Minibinder variants against 2,3,4,5-tetrahydropyridine-2,6-dicarboxylate N-succinyltransferase

A phenylalanine was the lone aromatic residue in the loops forming this site on 2,3,4,5-tetrahydropyridine-2,6-dicarboxylate N-succinyltransferase. Variants of an 83-residue minibinder were compared there. All structures and effects on binding came from computation, with nothing measured at the bench.

Target sequence: MPSYVNIGAFVDEGTMVDTWATVGSCAQIGKHVHLSGGVGIGGVLEPVQAAPVIIEDNCFIGSRAIVVEGVRVEEEAVLGANVVLTASTKIFDVSGSSRVEYKGIIPARSVVIPGTYAKQFPAGEFHVPCALIIGKRKESTDKKTSLNNALRENNVAV

Starting binder sequence: MRHYKLDPRLGRRAEAIVERYRGYFEGIRVIALNVYDDDTGESRDILFLIVSRKKRSKNRRRYAYERASTLEEFEEAVRRFAQ

The predicted pose of the binder on its target:
């Protein structure tokens, strides 16, 4: 399968790097991660001062998701298709009654989908991309539960 | 233009440092690079330290990293993560 792992990057055991997925320079990918087709994991060498991207163990990264600029995705997180995470991406946890916001990190076991938030500009109200944490990955007692089933259980359209 | 490459000699020296502390970590890795800038003629070293520790519960790893420009800085970083 055509995929690419750049200089200094590390991909641990049991991880799948699917077709057209790229792992940028110095990025660290944990064990049993699924990098779906077309996923882009950003590098650190242009500029060299950027932190490496870290994807911890057992994460599922959906098709064409983008994780760059030293973002950390903590263990067992699930990113839906087309989720884009940069150092400046707003990340809102909308699963509870309180507003919770993160930057540069996806907490463990989070289920994440693409979203938008309303922002006022001098030219009027517009909707800006963000990431939404919609719940936690359910802990499975057997290994037959697919990550796709976990996404469906949380009503994630991927 | 900048040229980036792995620096095996620097890497081996950094790894020798790591060996003195390896028992403190679930995992520890070094990425040793040399960067040469054609336009300025400057050359510099970059060392990345990547460490992982088990979380006390569930036996899962938690990664951390640090960048260093010298072996001295690198060893200091290793000691900080080992405490």
């Amino acid at each position: 399968m055509p995929s690419y792992v750049n200089i200094g990057a590390f991909v641990d055991e049991g991880t799948m790097v699917d077709t057209w997925a790229t792992v940028g320079s110095c990025a660290q990918i944990g064990k049993h991660v699924h990098l779906s087709g077309g996923v882009g994991i950003g590098g650190v060498l242009e500029p060299v001062q950027a932190a490496p991207v870290i994807i911890e163990d057992n994460c599922f990264i959906g098709s064409r998701a983008i994780v760059v600029e030293g973002v950390r995705v903590e263990e067992e997180a699930v990113l839906g298709a087309n989720v884009v995470l940069t150092a400046s991406t707003k990340i809102f946890d909308v699963s509870g009654s309180s507003r919770v916001e993160y930057k540069g990190i996806i907490p463990a076991r989070s289920v994440v989908i693409p979203g938008t938030y309303a922002k006022q500009f001098p030219a009027g109200e517009f909707h800006v991309p963000c990431a939404l944490i919609i719940g936690k990955r359910k802990e499975s007692t057997d290994k037959k539960t697919s990550l796709n089933n976990a996404l469906r259980e949380n009503n994630v359209a991927v | 233009m900048r040229h980036y490459k792995l620096d095996p000699r620097l890497g081996r020296r950094a790894e020798a440092i790591v060996e003195r502390y390896r028992g403190y970590f679930e995992g520890i890795r070094v990425i040793a690079l040399n960067v040469y800038d054609d336009d300025t003629g400057e050359s510099r070293d970059i060392l990345f330290l990547i460490v992982s520790r088990k979380k006390r519960s569930k036996n899962r790893r938690r990664y951390a990293y640090e960048r260093a420009s010298t072996l001295e800085e690198f060893e200091e970083a290793v000691r900080r993560f080992a405490q």

The starting binder laid four strands against the target's loops. Each candidate carried one or more replacements in the binder and was made from, and compared with, the template, meaning the best design up to that point.

Candidate 1 carried Y65->W on the fourth strand, where the tyrosine had rested against target A51, P52 and I54. In this variant, the predicted interaction with the target was preserved, and the template stayed. Tryptophan covered the same residues, suggesting that this nonpolar patch accepted either ring. Elsewhere, binder F48 gained target P52, while contacts with target I7 and packing on E46 dropped away.

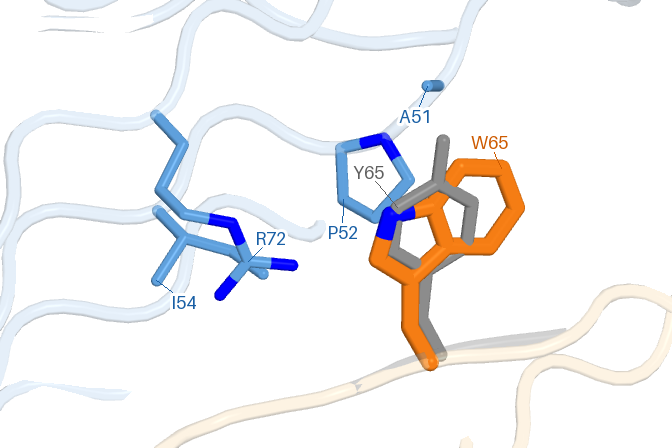
Y65->W beside target A51, P52 and I54, with the old side chain gray, the new one orange and target residues blue. These views use one predicted model apiece and draw its polar contacts as dashes; the discussion ignores those that don't recur across predictions.

Candidate 2 combined R29->L, L33->Q and R62->Q. On the second strand, R29 had lain against target F10 and hydrogen-bonded to Q28, and L33 had touched target I7 and L45. Loop residue R62 had grazed target E56. The computed effect on binding was severely detrimental. No reliable pose emerged, so new contacts were unknown. Losing the arginine's hydrogen bond or putting an amide against nonpolar side chains could each have contributed.

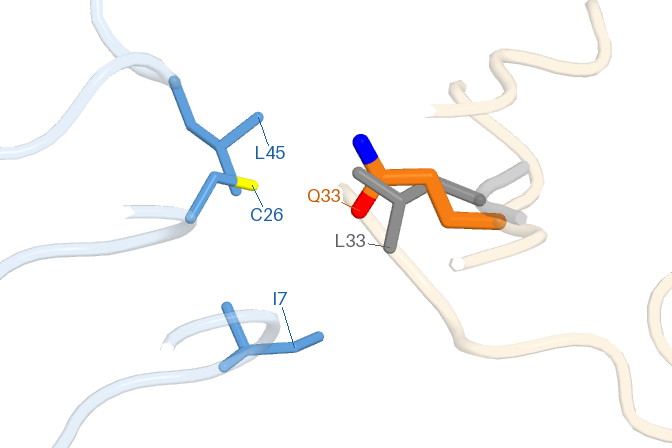
L33->Q, overlaid on the earlier design's pose, near target I7, C26 and L45.

Candidate 3 carried I46->V, R60->P and Y63->W. I46, on the third strand, had touched target V48, and loop residue R60 had no stable partner. Y63, on the fourth strand, had met target I54 and E56, with a backbone hydrogen bond to R72. Predicted affinity probably stayed level with the template, which was kept. W63 retained those contacts and added target Q28 and G30, while the shorter V46 lost its hold and P60 stayed clear. Gains and losses may have cancelled.

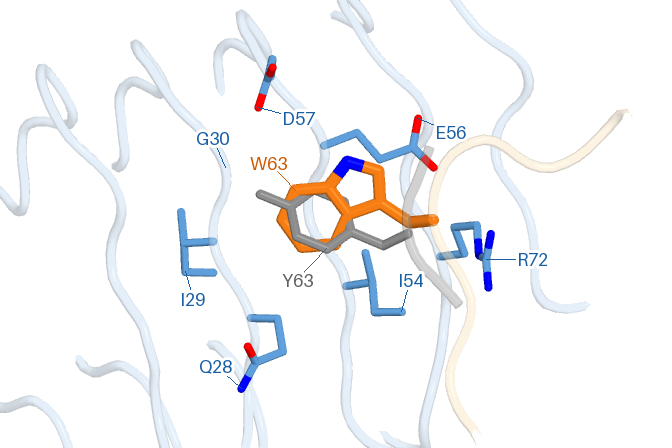
Y63->W among target Q28, G30, I54, E56 and R72.

Candidate 4 carried R29->F alone, replacing the arginine that met target F10 and Q28. Of the two designs, the better predicted binder was the template, by a wide margin. The variant could not be placed with confidence. A phenyl ring can stack on another but cannot donate a hydrogen bond as arginine does, so packing alone seemed insufficient here.

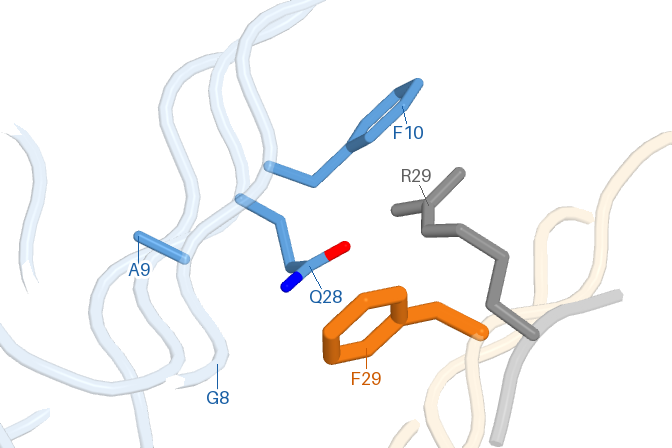
R29->F beside target F10 and Q28.

Candidate 5 paired I31->H with R44->L. I31, on the second strand, had sat against target G8 and C26, and R44, on the third, had brushed target V48. The predicted change in binding was a decrease, and the pose was uncertain. A polar ring may have fitted poorly so close to the target's backbone at G8, although neither replacement was tested alone.

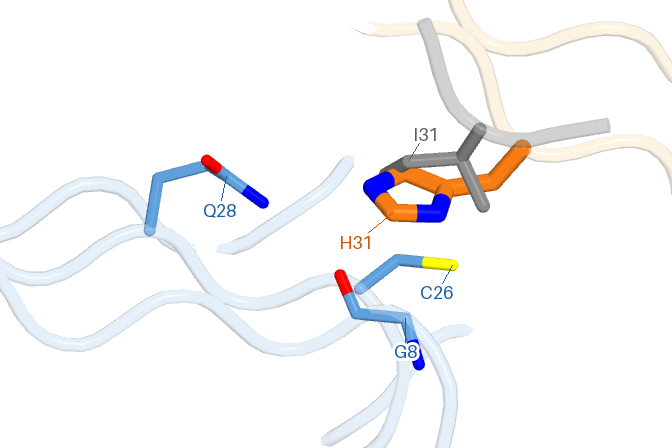
I31->H near target G8, C26 and Q28.

Candidate 6 carried R53->K, R60->K and R67->K. The first two sat in a loop without lasting target contacts, whereas R67, on the fourth strand, had hydrogen-bonded to the backbone of target V48 and Q49. The modelled interaction was preserved, leaving the template unchanged. K53 formed a salt bridge with target D57, K60 remained free, and K67 only skimmed the arginine's former partners. The new charge pair may have offset the lost hydrogen bonds, or both may have mattered little.

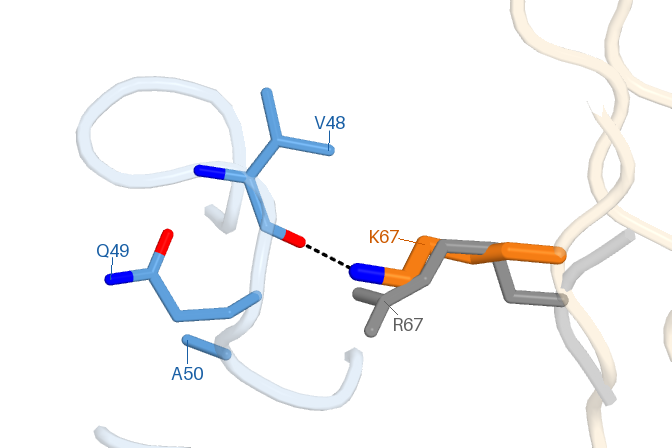
R67->K beside target V48, Q49 and A50.

Candidate 7 carried R29->M, exchanging the arginine at target F10 and Q28 for another long, flexible side chain. The effect on predicted binding was strongly detrimental, and no dependable pose was found. Together with the phenylalanine and leucine variants, this suggested that the position needed arginine's flat, charged end, which can lie on a ring and donate a hydrogen bond at once.

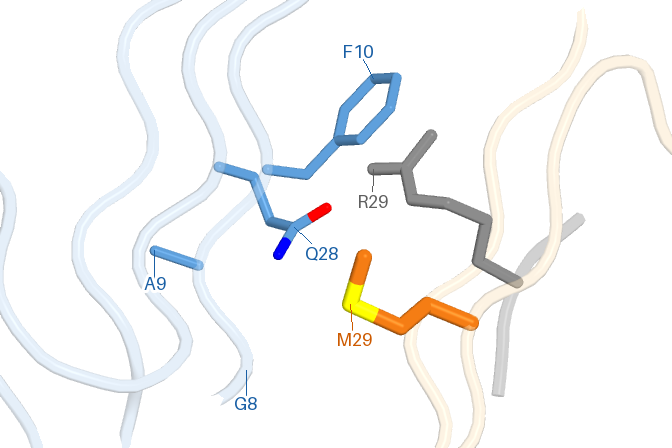
R29->M near target G8, A9, F10 and Q28.

Candidate 8 combined Y4->M and I31->V. On the first strand, Y4 had packed against target L45 and E46, hydrogen-bonding to the L45 backbone and to E46, while I31 had met target G8 and C26. Computed affinity probably stayed even with the template, so neither replacement was kept. M4 settled against target I7, V44 and L45, and V31 retained only G8. Binder L6 and L33 lost their contacts, while V35 and F48 reached target V48 and P52, respectively. New nonpolar packing apparently made up for the losses.

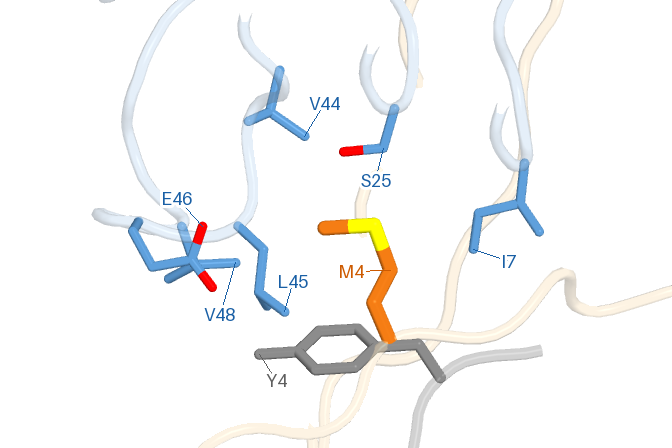
Y4->M among target I7, V44, L45 and E46.

Candidate 9 carried L33->K, where leucine had touched target I7 and L45. Between template and variant, the template was expected to bind better. K33 hydrogen-bonded to the backbone of target V44, and the binder shifted. Its E26 gained a salt bridge with target K31, but its Y4 left target L45 and its L6 left target I7. A charge beside this hydrophobic patch probably disrupted the surrounding packing.

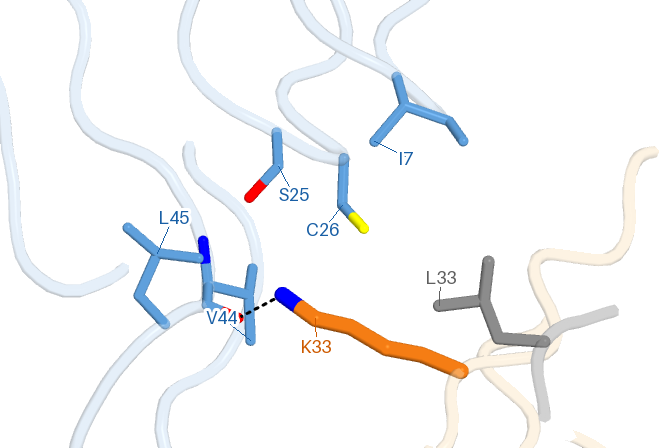
L33->K near target I7, V44 and L45.

Candidate 10 carried R44->K, A64->E and R67->K. R44 had grazed target V48, A64 on the fourth strand had no regular partner, and R67 had bonded to the backbone of target V48 and Q49. Essentially no change in binding was predicted, and the template stood. K44 made no lasting contact, E64 brushed target R72, and K67 brushed target Q49 and A50. Binder E26 paired with target K31 as some packing elsewhere was lost. The hydrogen bonds of R67 again appeared dispensable.

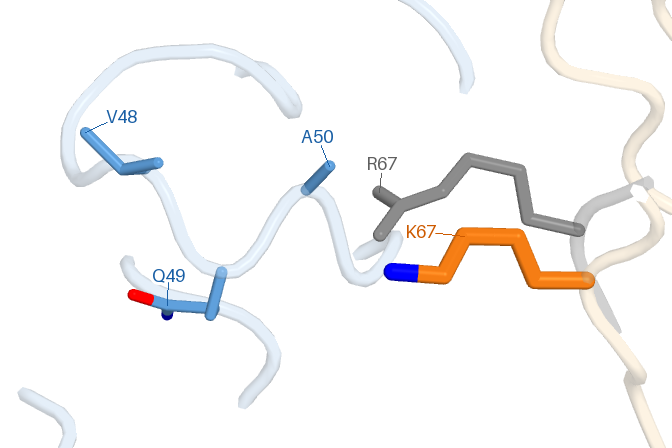
R67->K alongside target V48, Q49 and A50.

Candidate 11 combined L6->A, R60->K and R67->E. L6, on the first strand, had touched target I7, R60 had been free, and R67 had engaged the target backbone at V48 and Q49. In this variant, the predicted interaction was weakened, with no trustworthy pose. Alanine offers less nonpolar surface, and glutamate cannot donate hydrogen bonds to backbone carbonyls and may repel them. Either could have been responsible, whereas R60->K had already appeared in a neutral candidate.

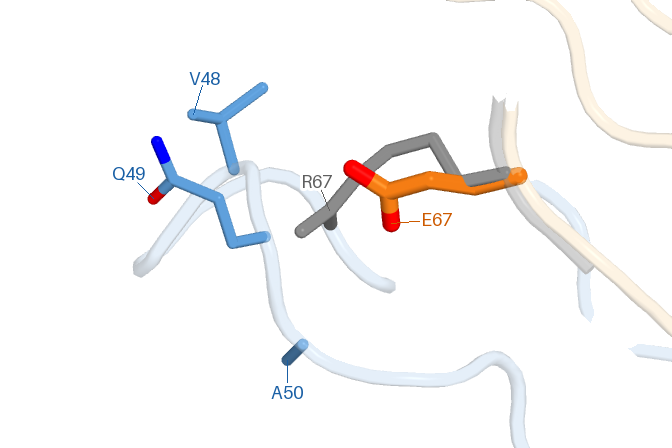
R67->E beside target V48, Q49 and A50.

Candidate 12 paired Y4->W with I50->R. Y4 had engaged target L45 and E46, and I50, on the third strand, had leaned on target Q28. The modelled effect on binding was detrimental. The binder's placement was unresolved, leaving no contacts to interpret. The bulky indole may have crowded the target loop, or arginine may have suited a packing position poorly.

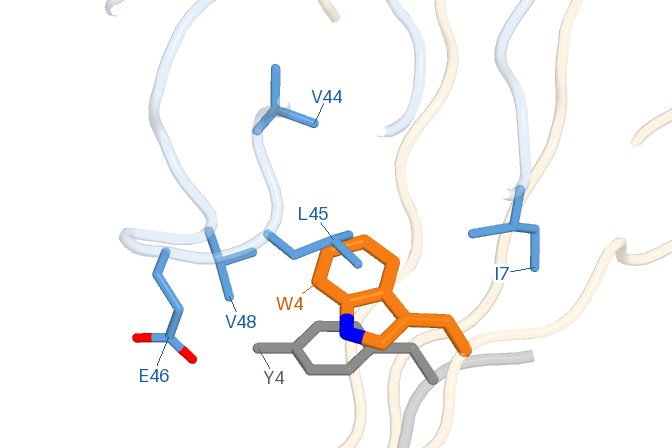
Y4->W near target I7, V44, L45 and E46.

Candidate 13 combined I50->R with R62->Y. The isoleucine had rested on target Q28, and R62 had only just reached target E56. Predicted affinity probably sank below the template's, again without a reliable pose. Because this candidate and the previous one shared I50->R, a charge at that position was the simplest explanation, though it was never isolated.

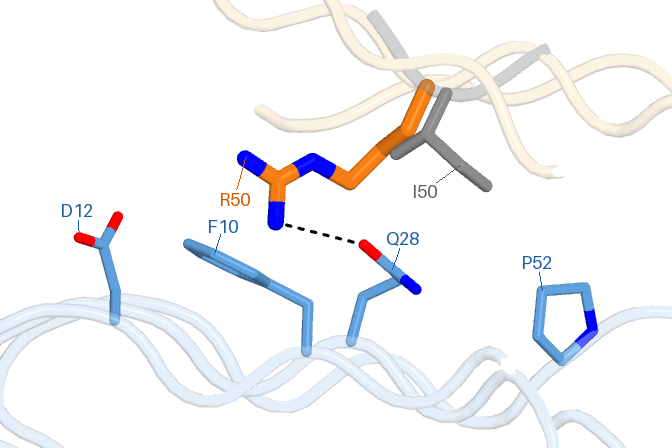
I50->R among target F10, D12, Q28 and P52.

Candidate 14 carried Y4->M, R44->Y and S52->K. Y4 had bonded to target L45 and E46, R44 had brushed target V48, and S52, on the third strand, had no stable contact. Of the two designs, the better predicted binder was the variant, which became the template with all three replacements. K52 formed a salt bridge with target D57, M4 nestled against target I7, V44 and L45, and Y44 still only grazed V48. Binder F48 gained target P52, while binder L6 and L33 lost their contacts. Since Y4->M had appeared in a neutral candidate, the salt bridge was a plausible contributor, but the credit could not be divided.

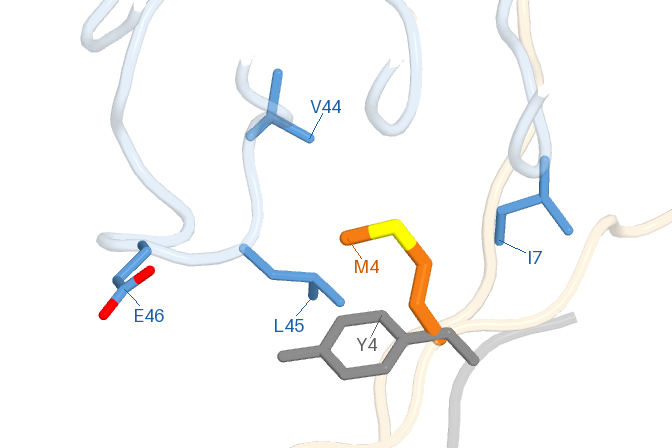
Y4->M beside target I7, V44, L45 and E46.

Candidate 15 introduced Y44->M and I50->L into the new template, where Y44 had skimmed target V48 and I50 had touched target Q28. The computed change in binding was a decrease. M44 packed against V48 and L50 still met Q28, so the local contacts did not explain the result. Farther away, binder R56 lost salt bridges with target E56 and E74, which may have been the cost.

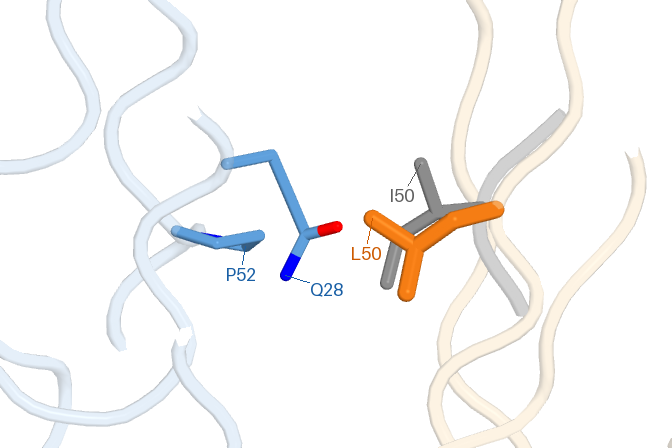
I50->L near target Q28 and P52.

Candidate 16 combined I50->F and Y65->W. In the template, I50 had met target Q28, and Y65 had covered target A51 and P52. The predicted interaction was strengthened, and both replacements were carried forward. F50 spanned target Q28 and P52, and W65 reached target I54 as well as A51 and P52. Binder R61 gained target R72, while binder I31 lost target C26 and binder R56 lost its bridge to target E56. Two broad rings probably enclosed the target proline more fully. Y65->W alone had been neutral on the starting design, which pointed to F50 or the pairing.

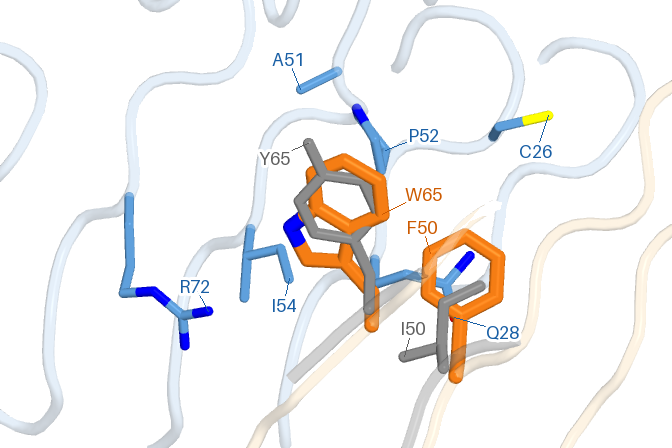
Y65->W and I50->F among target Q28, A51, P52 and I54.

Candidate 17 carried I31->V alone, where isoleucine by then touched only target G8. The effect on predicted binding was favorable, and the variant became the template. Valine kept the same contact, so the contacts offered no explanation. A smaller side chain may have let the sheet sit closer. The same replacement had been neutral alongside Y4->M, suggesting that its value depended on its neighbors.

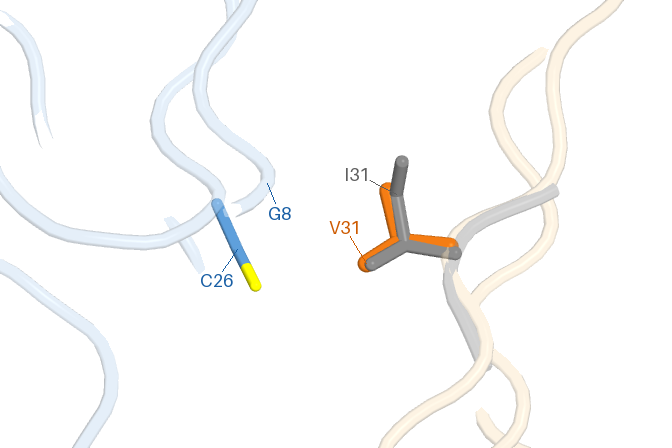
I31->V beside target G8 and C26.

Candidate 18 paired R67->K with E75->D. In this template, R67 had hydrogen-bonded to the backbone of target P47, while binder E75, on the second helix, had no persistent target contact. Modelled affinity probably stayed level with the template, which was retained. Neither new residue engaged the target steadily, consistent with the arginine's backbone bond contributing little.

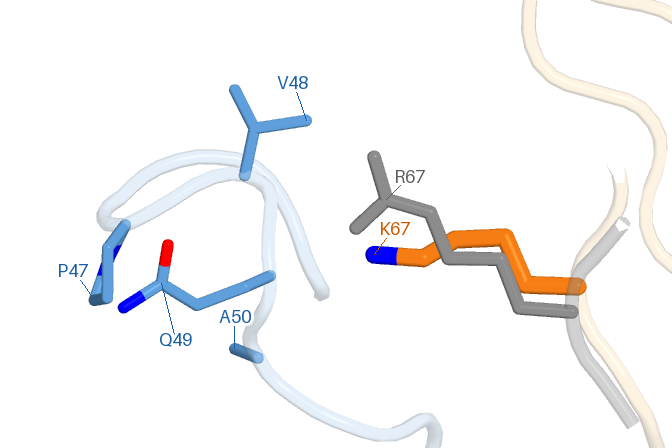
R67->K near target P47, V48, Q49 and A50.

The best design overall was candidate 17, carrying Y4->M, I31->V, R44->Y, I50->F, S52->K and Y65->W. It was predicted to bind far better than the starting design, with a confidently modelled interface.

Final binder sequence: MRHMKLDPRLGRRAEAIVERYRGYFEGIRVVALNVYDDDTGESYDILFLFVKRKKRSKNRRRYAWERASTLEEFEEAVRRFAQ

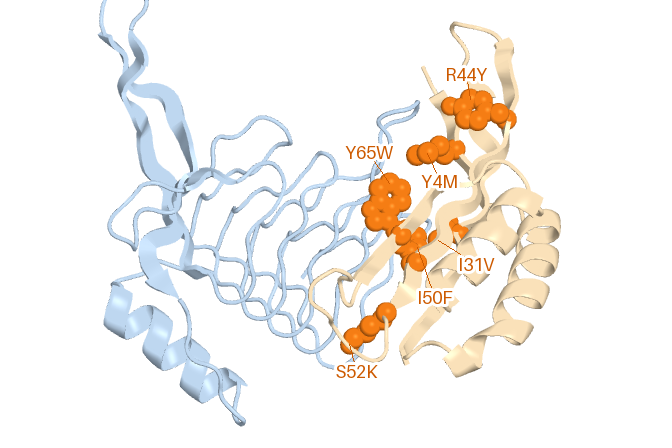
The final complex, with the target pale blue, the binder pale orange and side chains that differ from the start as orange spheres.

The predictions most clearly favored arginine at binder position 29, lying on target F10 and hydrogen-bonding to Q28. They also favored an aromatic cluster of binder F48, F50 and W65 around target P52, although F48 itself was never varied. Beside it, binder Y63 covered target I54 and E56 and made a backbone hydrogen bond to R72, and tryptophan appeared tolerable there. The best combination placed a small nonpolar valine at position 31 over target G8, methionine at position 4 against target V44, and lysine at position 52 opposite target D57. Binder R2, R56 and R61, also unvaried, paired with target E46, E75 and E74, respectively, suggesting a preference for positive charge around the packed core.

The predictions argued against nonpolar substitutes for binder R29 and against lysine at position 33. With less certainty, because these came with other replacements, they disfavored glutamine at 33, histidine at 31, arginine or leucine at 50, tryptophan at 4, alanine at 6 and glutamate at 67, a position where either arginine or lysine served.